# Working a Nanobody Interface, One Variant at a Time

The target is a TGS domain-containing protein from a Dehalococcoidales bacterium, and the binder is a nanobody of 118 residues. Every structure here is a computed model, and every effect on binding comes from a calculated interface score, not an experiment. Whether any of these designs binds in reality is unknown.

The target chain reads: MELTQLDDDAAEGFRAEFGITEPGLDRIIKLSYELLGLISFFTIASDEVKAWSIPKGTDALKAAGKIHSDMERGFIRAEVISYNDMVKCGSLSEAHKKGLLRLEGKSYIVQDGDVITFLFNV

The starting nanobody reads: QVQLVESGGGLVQAGGSLRLSCAASGSPISIYAIGWYRQAPGKQRDFLAVITTDGVTDYADSVKGRFTISRDNAKNTAYLQMNSLKVEDTAVYYCAALGSLSHPNSYWGQGTQVTVSS

Modelled complex:
Amino acid sequence: MELTQLDDDAAEGFRAEFGITEPGLDRIIKLSYELLGLISFFTIASDEVKAWSIPKGTDALKAAGKIHSDMERGFIRAEVISYNDMVKCGSLSEAHKKGLLRLEGKSYIVQDGDVITFLFNV
Amino acid sequence: QVQLVESGGGLVQAGGSLRLSCAASGSPISIYAIGWYRQAPGKQRDFLAVITTDGVTDYADSVKGRFTISRDNAKNTAYLQMNSLKVEDTAVYYCAALGSLSHPNSYWGQGTQVTVSS
Repeated sequence: MELTQLDDDAAEGFRAEFGITEPGLDRIIKLSYELLGLISFFTIASDEVKAWSIPKGTDALKAAGKIHSDMERGFIRAEVISYNDMVKCGSLSEAHKKGLLRLEGKSYIVQDGDVITFLFNV
Repeated sequence: QVQLVESGGGLVQAGGSLRLSCAASGSPISIYAIGWYRQAPGKQRDFLAVITTDGVTDYADSVKGRFTISRDNAKNTAYLQMNSLKVEDTAVYYCAALGSLSHPNSYWGQGTQVTVSS
């Protein structure tokens, strides 16, 4: 299974778990990622969830660069909610209402399941 | 595209306060995270503060505790409250609408001068 297919399956699993617009398949692919030394983070834009595979221990600056070099070069902050906080709330809407989003700098070590919005100037 | 205009700058004594405004037009400010920056003569433009569309804030260490960023989406305006001003805060202050995956371009205001006298 290629890393791109794992990322797509992880995004669909996230959407299914948390009631986002498209049913997902596979939050369970996390176990395969552990064997490869990988973690996933998610981005949401225009109701589209994307999963990104990165080595465990990758910081937010490098994670932004995985998406696009402009986001790495122009990095300001990452707005993050953890997987655990999402699960506690039961929905993205409730997590938003409860103010569980936080801002992290370049050196924040991305955690498995983080949902991230990158802010940058280019 | 959004156009940003800063106002509220001026001359103030050290220890004093100013509130800067960043008025937006052309697009709702509500869709942008807003940043404040400053540039002293001969220096690079420095990040000061950011507020997300959800109202989450963060600050550079040099201004944390003295400056407060806020937004009022109904007035299409963001603000920077500056307290306990120091001579080294003297600079041109800029607001910016920051890029994200949904809208990657950033937009800047023209700047407003803040001068802190001893």

Residues are counted straight along each chain, not by an antibody numbering scheme. In the starting model, all three CDR loops reach the target. In CDR1, A33 rests on the target's L119. In CDR2, T52 hydrogen-bonds to E79, D58 forms a salt bridge with R77, and V56 lies against L101, R102 and L103. D54 touches H96 and L101, with the like charge of E79 close by. In CDR3, L98 contacts I76, L101 contacts T43 and M71, and G99 pairs backbone to backbone with F120. S106 hydrogen-bonds to the backbone of F120. Two framework residues join in: F47 against I76 and R77, and W108 against N121.

Each variant changes the current lead, and replaces it only if the computed score improves.

## 1. Y59V and S102A

What happens when Y59V trims an aromatic residue in CDR2 and S102A removes a hydroxyl in CDR3?

This variant is predicted to stabilize the complex, and it becomes the current lead. Neither residue had much to lose: Y59 only grazed the target's R77, and S102 lightly touched A45 and S46. V59 now has no steady target contact, while A102 still brushes A45. Elsewhere, L98 gains contact with N121 and P104 loses its close contact with F120. These small shifts do not really explain the gain, and the two mutations cannot be separated.

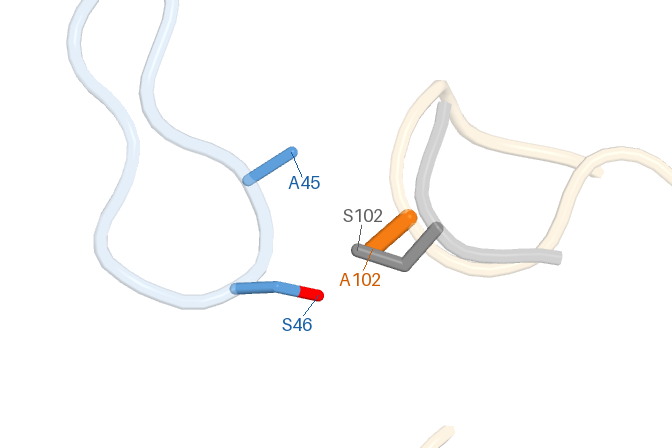
S102A in close-up, with the old side chain in gray, the new one in orange and the target's A45 and S46 in blue. Each close-up shows one of several predicted models, with close polar atoms joined by dashes; only those that persist from model to model count as bonds in the text.

## 2. T52K and P104W

Can CDR2 take a long, positively charged side chain through T52K while CDR3 takes a large aromatic one through P104W?

Computed binding goes down sharply, so the current lead stays. There, T52 hydrogen-bonds to the target's E79 and also touches L103, while P104 lightly meets F120. The variant's model is too uncertain to show what replaces these contacts. Lysine's charge could in principle suit E79, so charge offers no ready explanation; the added bulk, above all that of tryptophan, may be the problem.

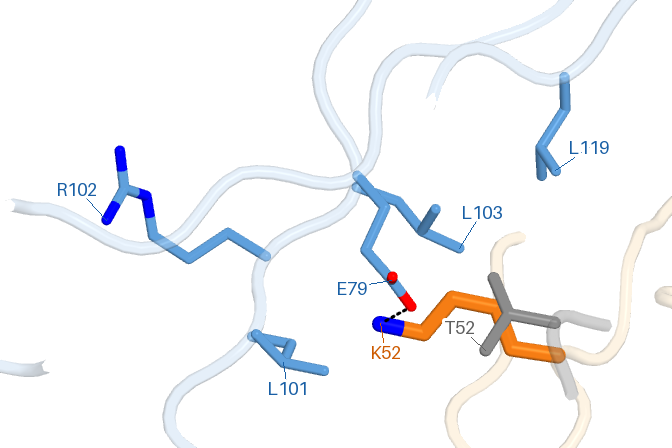
T52K in close-up, with the target's E79, L101, R102, L103 and L119.

## 3. T53V, V56A and A102S

What do three modest changes do: T53V and V56A in CDR2, and A102S, which restores the original serine in CDR3?

The variant is predicted to destabilize the complex strongly and is dropped. Position 53 has no steady target contact before or after, and S102 makes only light contact with A45 and S46. The visible change is at position 56: valine lies against the target's L101, R102 and L103, whereas alanine keeps only L103. The smaller side chain probably covers too little of this surface, although the trial does not isolate it.

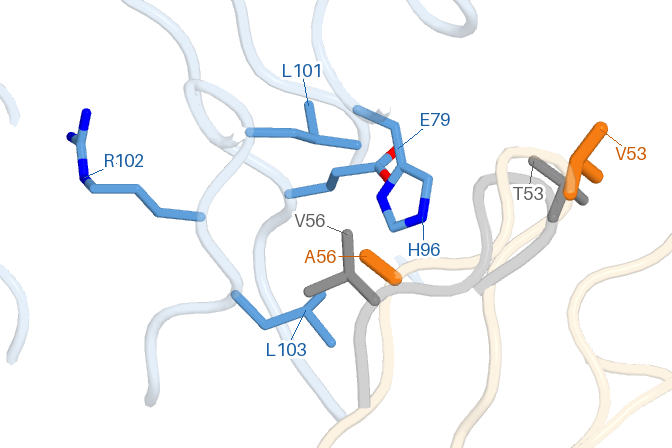
V56A and T53V in close-up, with the target's E79, H96, L101, R102 and L103.

## 4. V50Q and L98F

How does the interface respond when V50Q puts a polar amide in CDR2 and L98F puts an aromatic ring in CDR3?

Computed binding falls a long way, and the lead is unchanged. In the lead, V50 sits lightly near the target's R77, L103 and L119, and L98 rests against N121. No trustworthy arrangement emerges for the new side chains, so their contacts cannot be read. One possible reason is that glutamine's polar group is a poor neighbor for the two leucines, but L98F may matter as much.

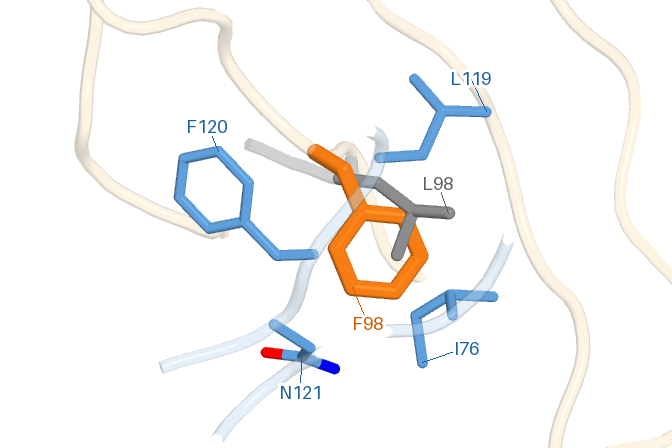
L98F in close-up, laid onto the earlier design's pose, with the target's I76, L119, F120 and N121.

## 5. T52I, G99N and A102F

What if T52I makes a CDR2 position fully hydrophobic while G99N and A102F enlarge two CDR3 residues?

This combination is predicted to destabilize the complex by a large margin, so it is not carried forward. Before the change, T52 hydrogen-bonds to the target's E79, G99 shares a backbone-to-backbone hydrogen bond with F120, and A102 just reaches A45. The new model is not dependable enough to say which of these survive. Isoleucine has no hydroxyl, so its side chain cannot replace threonine's bond to E79; that probably contributes, alongside whatever the other two mutations do.

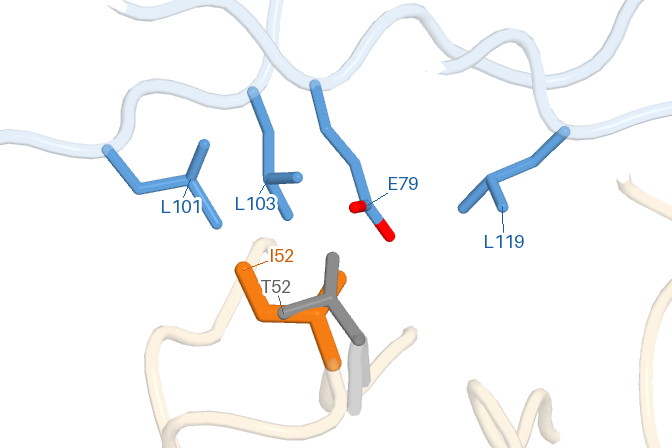
T52I in close-up, with the target's E79, L101, L103 and L119.

## 6. D58G and S106D

Can the design do without an acidic side chain in CDR2, through D58G, if S106D adds one in CDR3?

The answer is a steep drop in computed binding, and the current lead holds. D58 forms a salt bridge with the target's R77 and touches L103. S106 hydrogen-bonds to N121 and to the backbone of F120. Glycine has no side chain with which to answer R77's positive charge, which likely costs the complex something. How D106 behaves is unclear, because the predicted pose is unreliable.

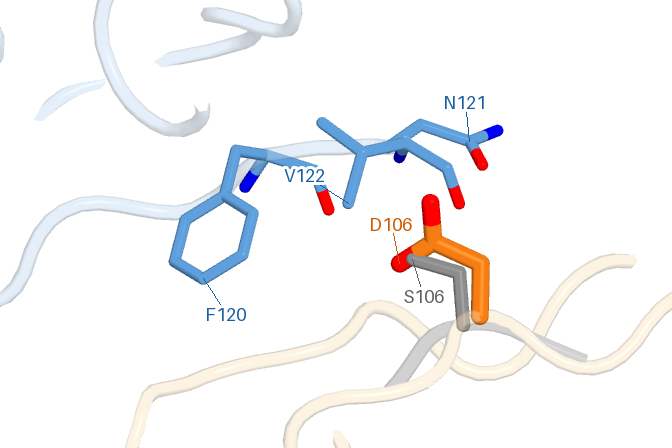
S106D in close-up, laid onto the earlier design's pose, with the target's F120, N121 and V122.

## 7. V50Y and V56F

Do larger aromatic side chains suit CDR2, with V50Y and V56F replacing two valines?

The pair is predicted to destabilize the complex severely, and the lead remains as it was. V50 makes only light contact with the target's R77, L103 and L119, but V56 lies firmly against L101, R102 and L103. With both valines enlarged, the model no longer places the interface with confidence. Crowding is a reasonable inference, though it could arise at either position.

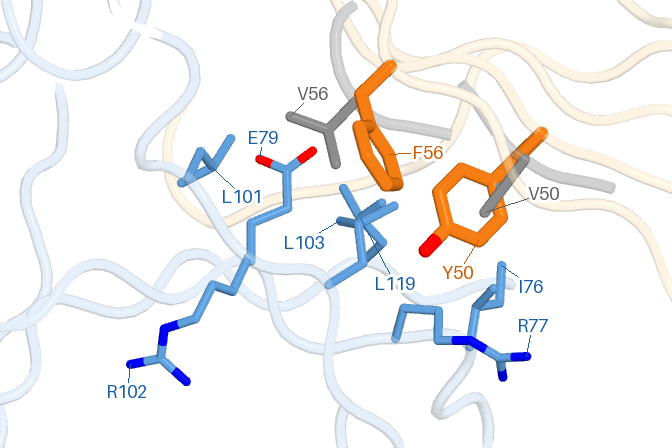
V56F and V50Y in close-up, with the target's I76, R77, E79, L101, R102, L103 and L119.

## 8. V56F and P104V

V56F returns, now beside P104V in CDR3. Does phenylalanine fare differently with this partner?

It does not: computed binding again goes down by a large amount, and the variant is set aside. V56 is the better-anchored of the two residues, against the target's L101, R102 and L103, while P104 only skims F120. The new contacts cannot be read with confidence. Phenylalanine at 56 has now failed with two different partners, which makes its size a likelier cause without proving it.

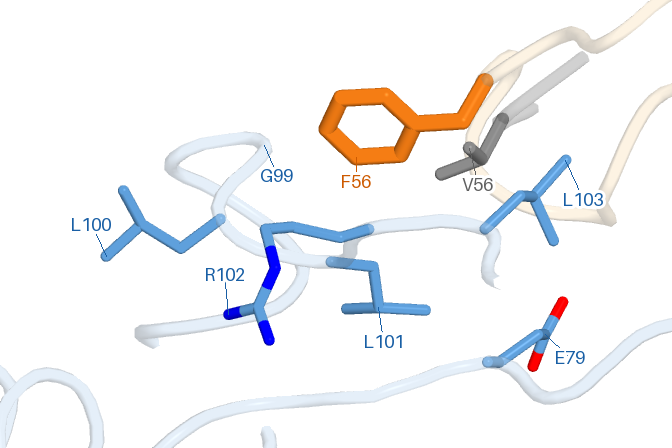
V56F in close-up, with the target's E79, G99, L100, L101, R102 and L103.

## 9. V50T, S100L and P104I

What follows from V50T, which makes a CDR2 position more polar, together with S100L and P104I, which make CDR3 more greasy?

A strong destabilization is predicted, so the current lead keeps its place. All three original residues touch the target only lightly: V50 near R77, L103 and L119; S100 near T117, F118, L119 and F120; P104 near F120. Such slight contacts do not account for so large a loss, and the variant's own pose is too doubtful to help.

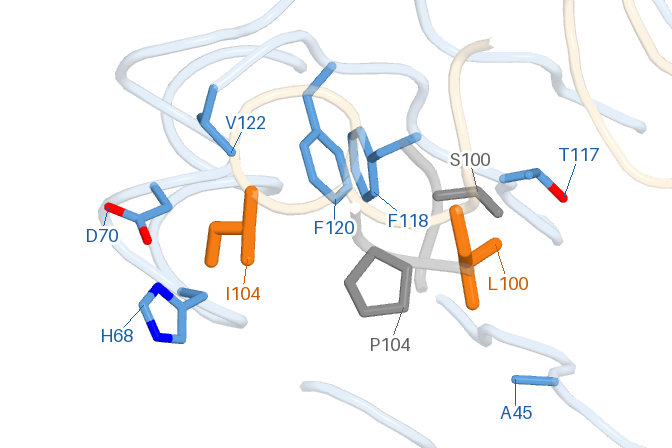
S100L and P104I in close-up, laid onto the earlier design's pose, with the target's A45, H68, D70, T117, F118, F120 and V122.

## 10. A33Y and D54F

Two aromatic residues arrive together, A33Y in CDR1 and D54F in CDR2. What do they do for the complex?

They are predicted to destabilize it greatly, and the lead does not change. Yet the new contacts look rich. Y33 keeps L119 and adds a hydrogen bond to the target's E79. F54 lies against L92, S93, H96 and L101, its backbone hydrogen-bonding to H96, and D54's like charge is gone from beside E79. Meanwhile V56 loses L101 and R102, and L98 loses N121. The bulky rings may gain their contacts at the expense of these neighbors.

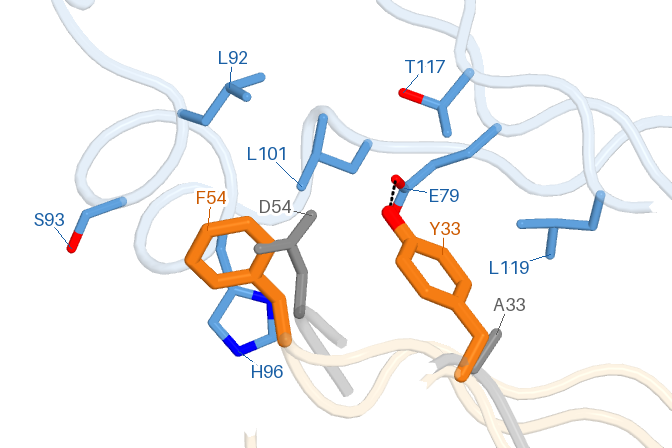
D54F and A33Y in close-up, with the target's E79, L92, S93, H96, L101, T117 and L119.

## 11. D54N, L98W and S106A

How does the design fare when D54N removes a charge in CDR2, while L98W enlarges and S106A shrinks residues in CDR3?

Computed binding drops heavily, leaving the current lead in place. D54 hydrogen-bonds to the target's H96 despite sitting near the like-charged E79, L98 rests against N121, and S106 hydrogen-bonds to N121 and to the backbone of F120. The replacements have no reliably predicted positions. Alanine's side chain cannot make hydrogen bonds, so S106A plausibly costs those two, but the loss cannot be assigned to it alone.

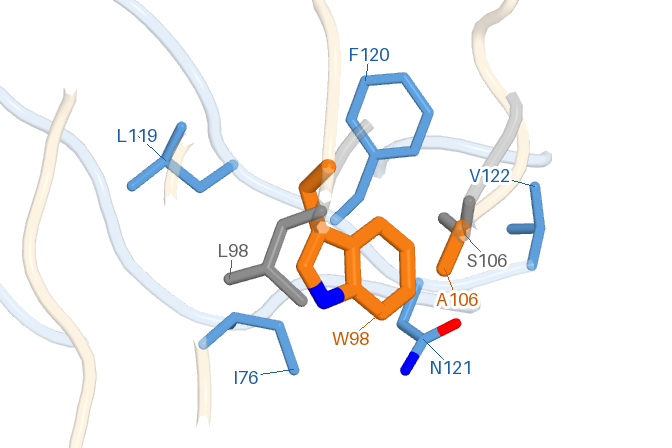
L98W and S106A in close-up, laid onto the earlier design's pose, with the target's I76, L119, F120, N121 and V122.

## 12. T52S, D54H and A102S

What is the effect of T52S, a slight trim in CDR2, with D54H, which replaces an acid by histidine, and A102S in CDR3?

The complex is predicted to be more stable, and this variant becomes the current lead. S52 keeps the hydrogen bond to the target's E79 but gives up contact with L103. H54 now hydrogen-bonds to E79, where D54 had placed a like charge; it also touches L92 and L101, and its backbone hydrogen-bonds to H96. S102 still only brushes A45. Relief of the repulsion at E79 is a sensible explanation, though the three mutations came together.

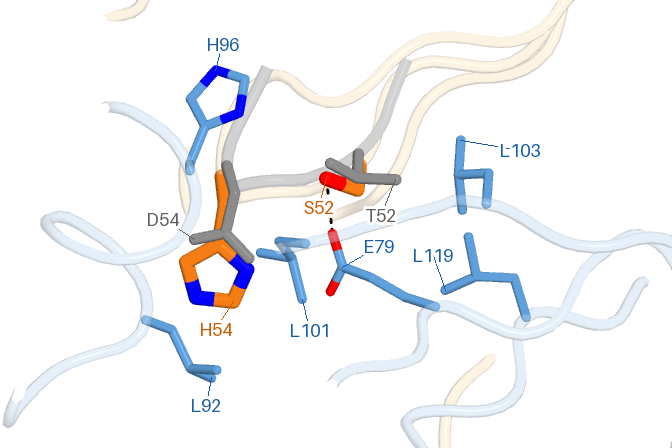
D54H and T52S in close-up, with the target's E79, L92, H96, L101, L103 and L119.

## 13. V56Y, T57M and S106V

Can CDR2 accept V56Y and T57M while S106V makes a CDR3 position hydrophobic?

The prediction is a marked destabilization, so the lead from the previous trial stands. Y56 gains the target's G99 and keeps L101 and L103, but loses H96 and R102. Position 57 lightly touches L103 either way. S106 had hydrogen-bonded to N121 and to the backbone of V122; V106 only rests against N121, as its side chain cannot hydrogen-bond. That lost polarity probably hurts, as may the larger residue at 56. L98 also loses N121.

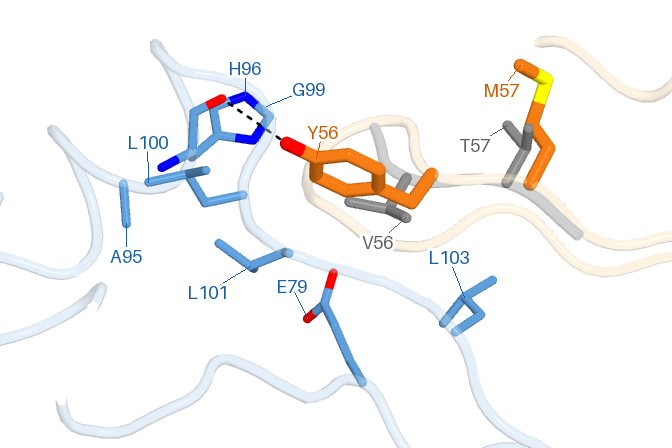
V56Y and T57M in close-up, with the target's E79, A95, H96, G99, L100, L101 and L103.

## 14. H54R and G99V

Is a full positive charge in CDR2, from H54R, an advantage when G99V adds a branched side chain in CDR3?

Computed binding goes down, less drastically than in many earlier trials, and the lead is kept. R54 forms a salt bridge with the target's E79, touches L92, H96 and L101, and keeps its backbone hydrogen bond to H96. V99 contacts F120 but loses the backbone pairing that G99 had there. V50 and D58 gain contacts, while A33 loses L119, and Y37 and S106 lose contacts with N121. Valine's bulk may disturb the backbone pairing, offsetting the new salt bridge.

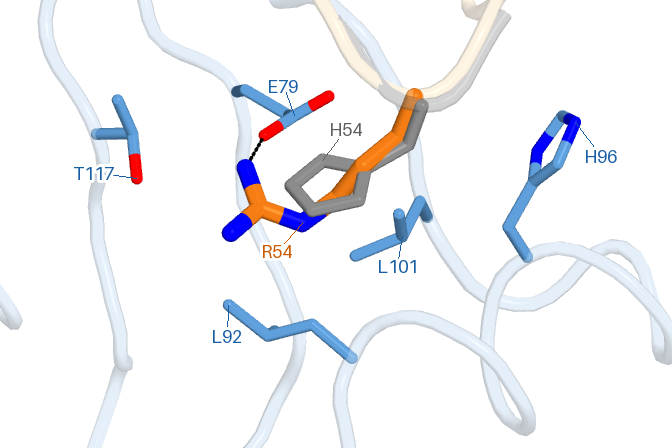
H54R in close-up, with the target's E79, L92, H96, L101 and T117.

## 15. V59Y and G99A

What happens when V59Y brings back the original tyrosine in CDR2 and G99A adds a single methyl group in CDR3?

This variant is predicted to stabilize the complex and takes over as the current lead. A99 keeps the backbone-to-backbone hydrogen bond with the target's F120 and adds side-chain contact with it. Y59 hydrogen-bonds to R77 through its backbone, so that bond does not depend on the aromatic ring. D58 gains closer contact with R77, while L98 loses N121. A methyl group is perhaps small enough to add contact without breaking the pairing, but credit remains shared.

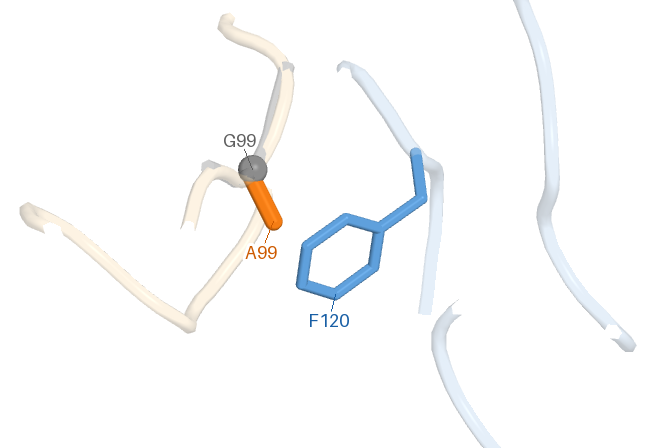
G99A in close-up, with the target's F120.

## 16. A33V and S100N

How does the lead respond to A33V, a slightly larger residue in CDR1, and S100N, a larger polar one in CDR3?

Computed binding falls steeply, and the variant is discarded. A33 rests on the target's L119, and S100 lightly touches T117, F118, L119 and F120. Without a dependable pose, the fate of these contacts is unknown. Both new side chains are larger, so crowding is possible, but the contacts do not settle it.

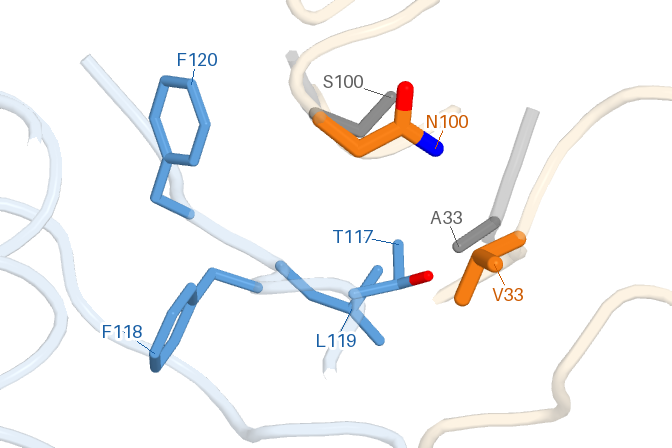
S100N and A33V in close-up, with the target's T117, F118, L119 and F120.

## The design that remains

The lead from trial 15 is the overall best, with computed binding far above that of the starting design. Positions 59 and 102 have returned to their original residues, so the net changes are T52S, D54H and G99A.

The final nanobody reads: QVQLVESGGGLVQAGGSLRLSCAASGSPISIYAIGWYRQAPGKQRDFLAVISTHGVTDYADSVKGRFTISRDNAKNTAYLQMNSLKVEDTAVYYCAALASLSHPNSYWGQGTQVTVSS

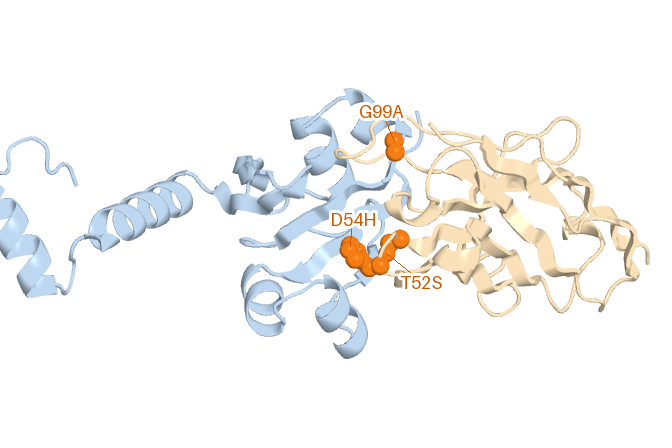
The whole final complex, with the target in pale blue, the binder in pale orange and the side chains that differ from the start as orange spheres.

## What this target wants from a binder

The predictions favor a CDR2 that answers charge with polarity and covers the target's greasy surface with a side chain of the right size. At position 52, a small hydroxyl residue suits E79; the lysine and isoleucine variants both fail, though each had partners. At 54, histidine looks best, bonding to E79 where aspartate sat too close in charge. Removing that charge is not enough by itself, since the asparagine and phenylalanine variants fare badly, and the arginine variant loses ground despite its salt bridge. At 56, valine is favored: alanine, phenylalanine and tyrosine all appear in strongly weakened variants. Aspartate at 58 is worth keeping opposite R77.

In CDR3, position 99 should stay small, so that the backbone can pair with F120; alanine appears in the best design, while the valine and asparagine variants do worse. Serine at 106 offers hydrogen bonds near N121, and no replacement tried there succeeds. Leucine at 98 is likewise preferable to the larger aromatics tried.

The predictions also advise caution with A33, V50, S100 and P104, whose every replacement sits in a losing variant, even though most of them touch the target lightly. F47, L101 and W108 make contacts throughout but were never varied, so their importance is untested. And because mutations always came in groups, each of these lessons is a well-supported suspicion, not an isolated effect.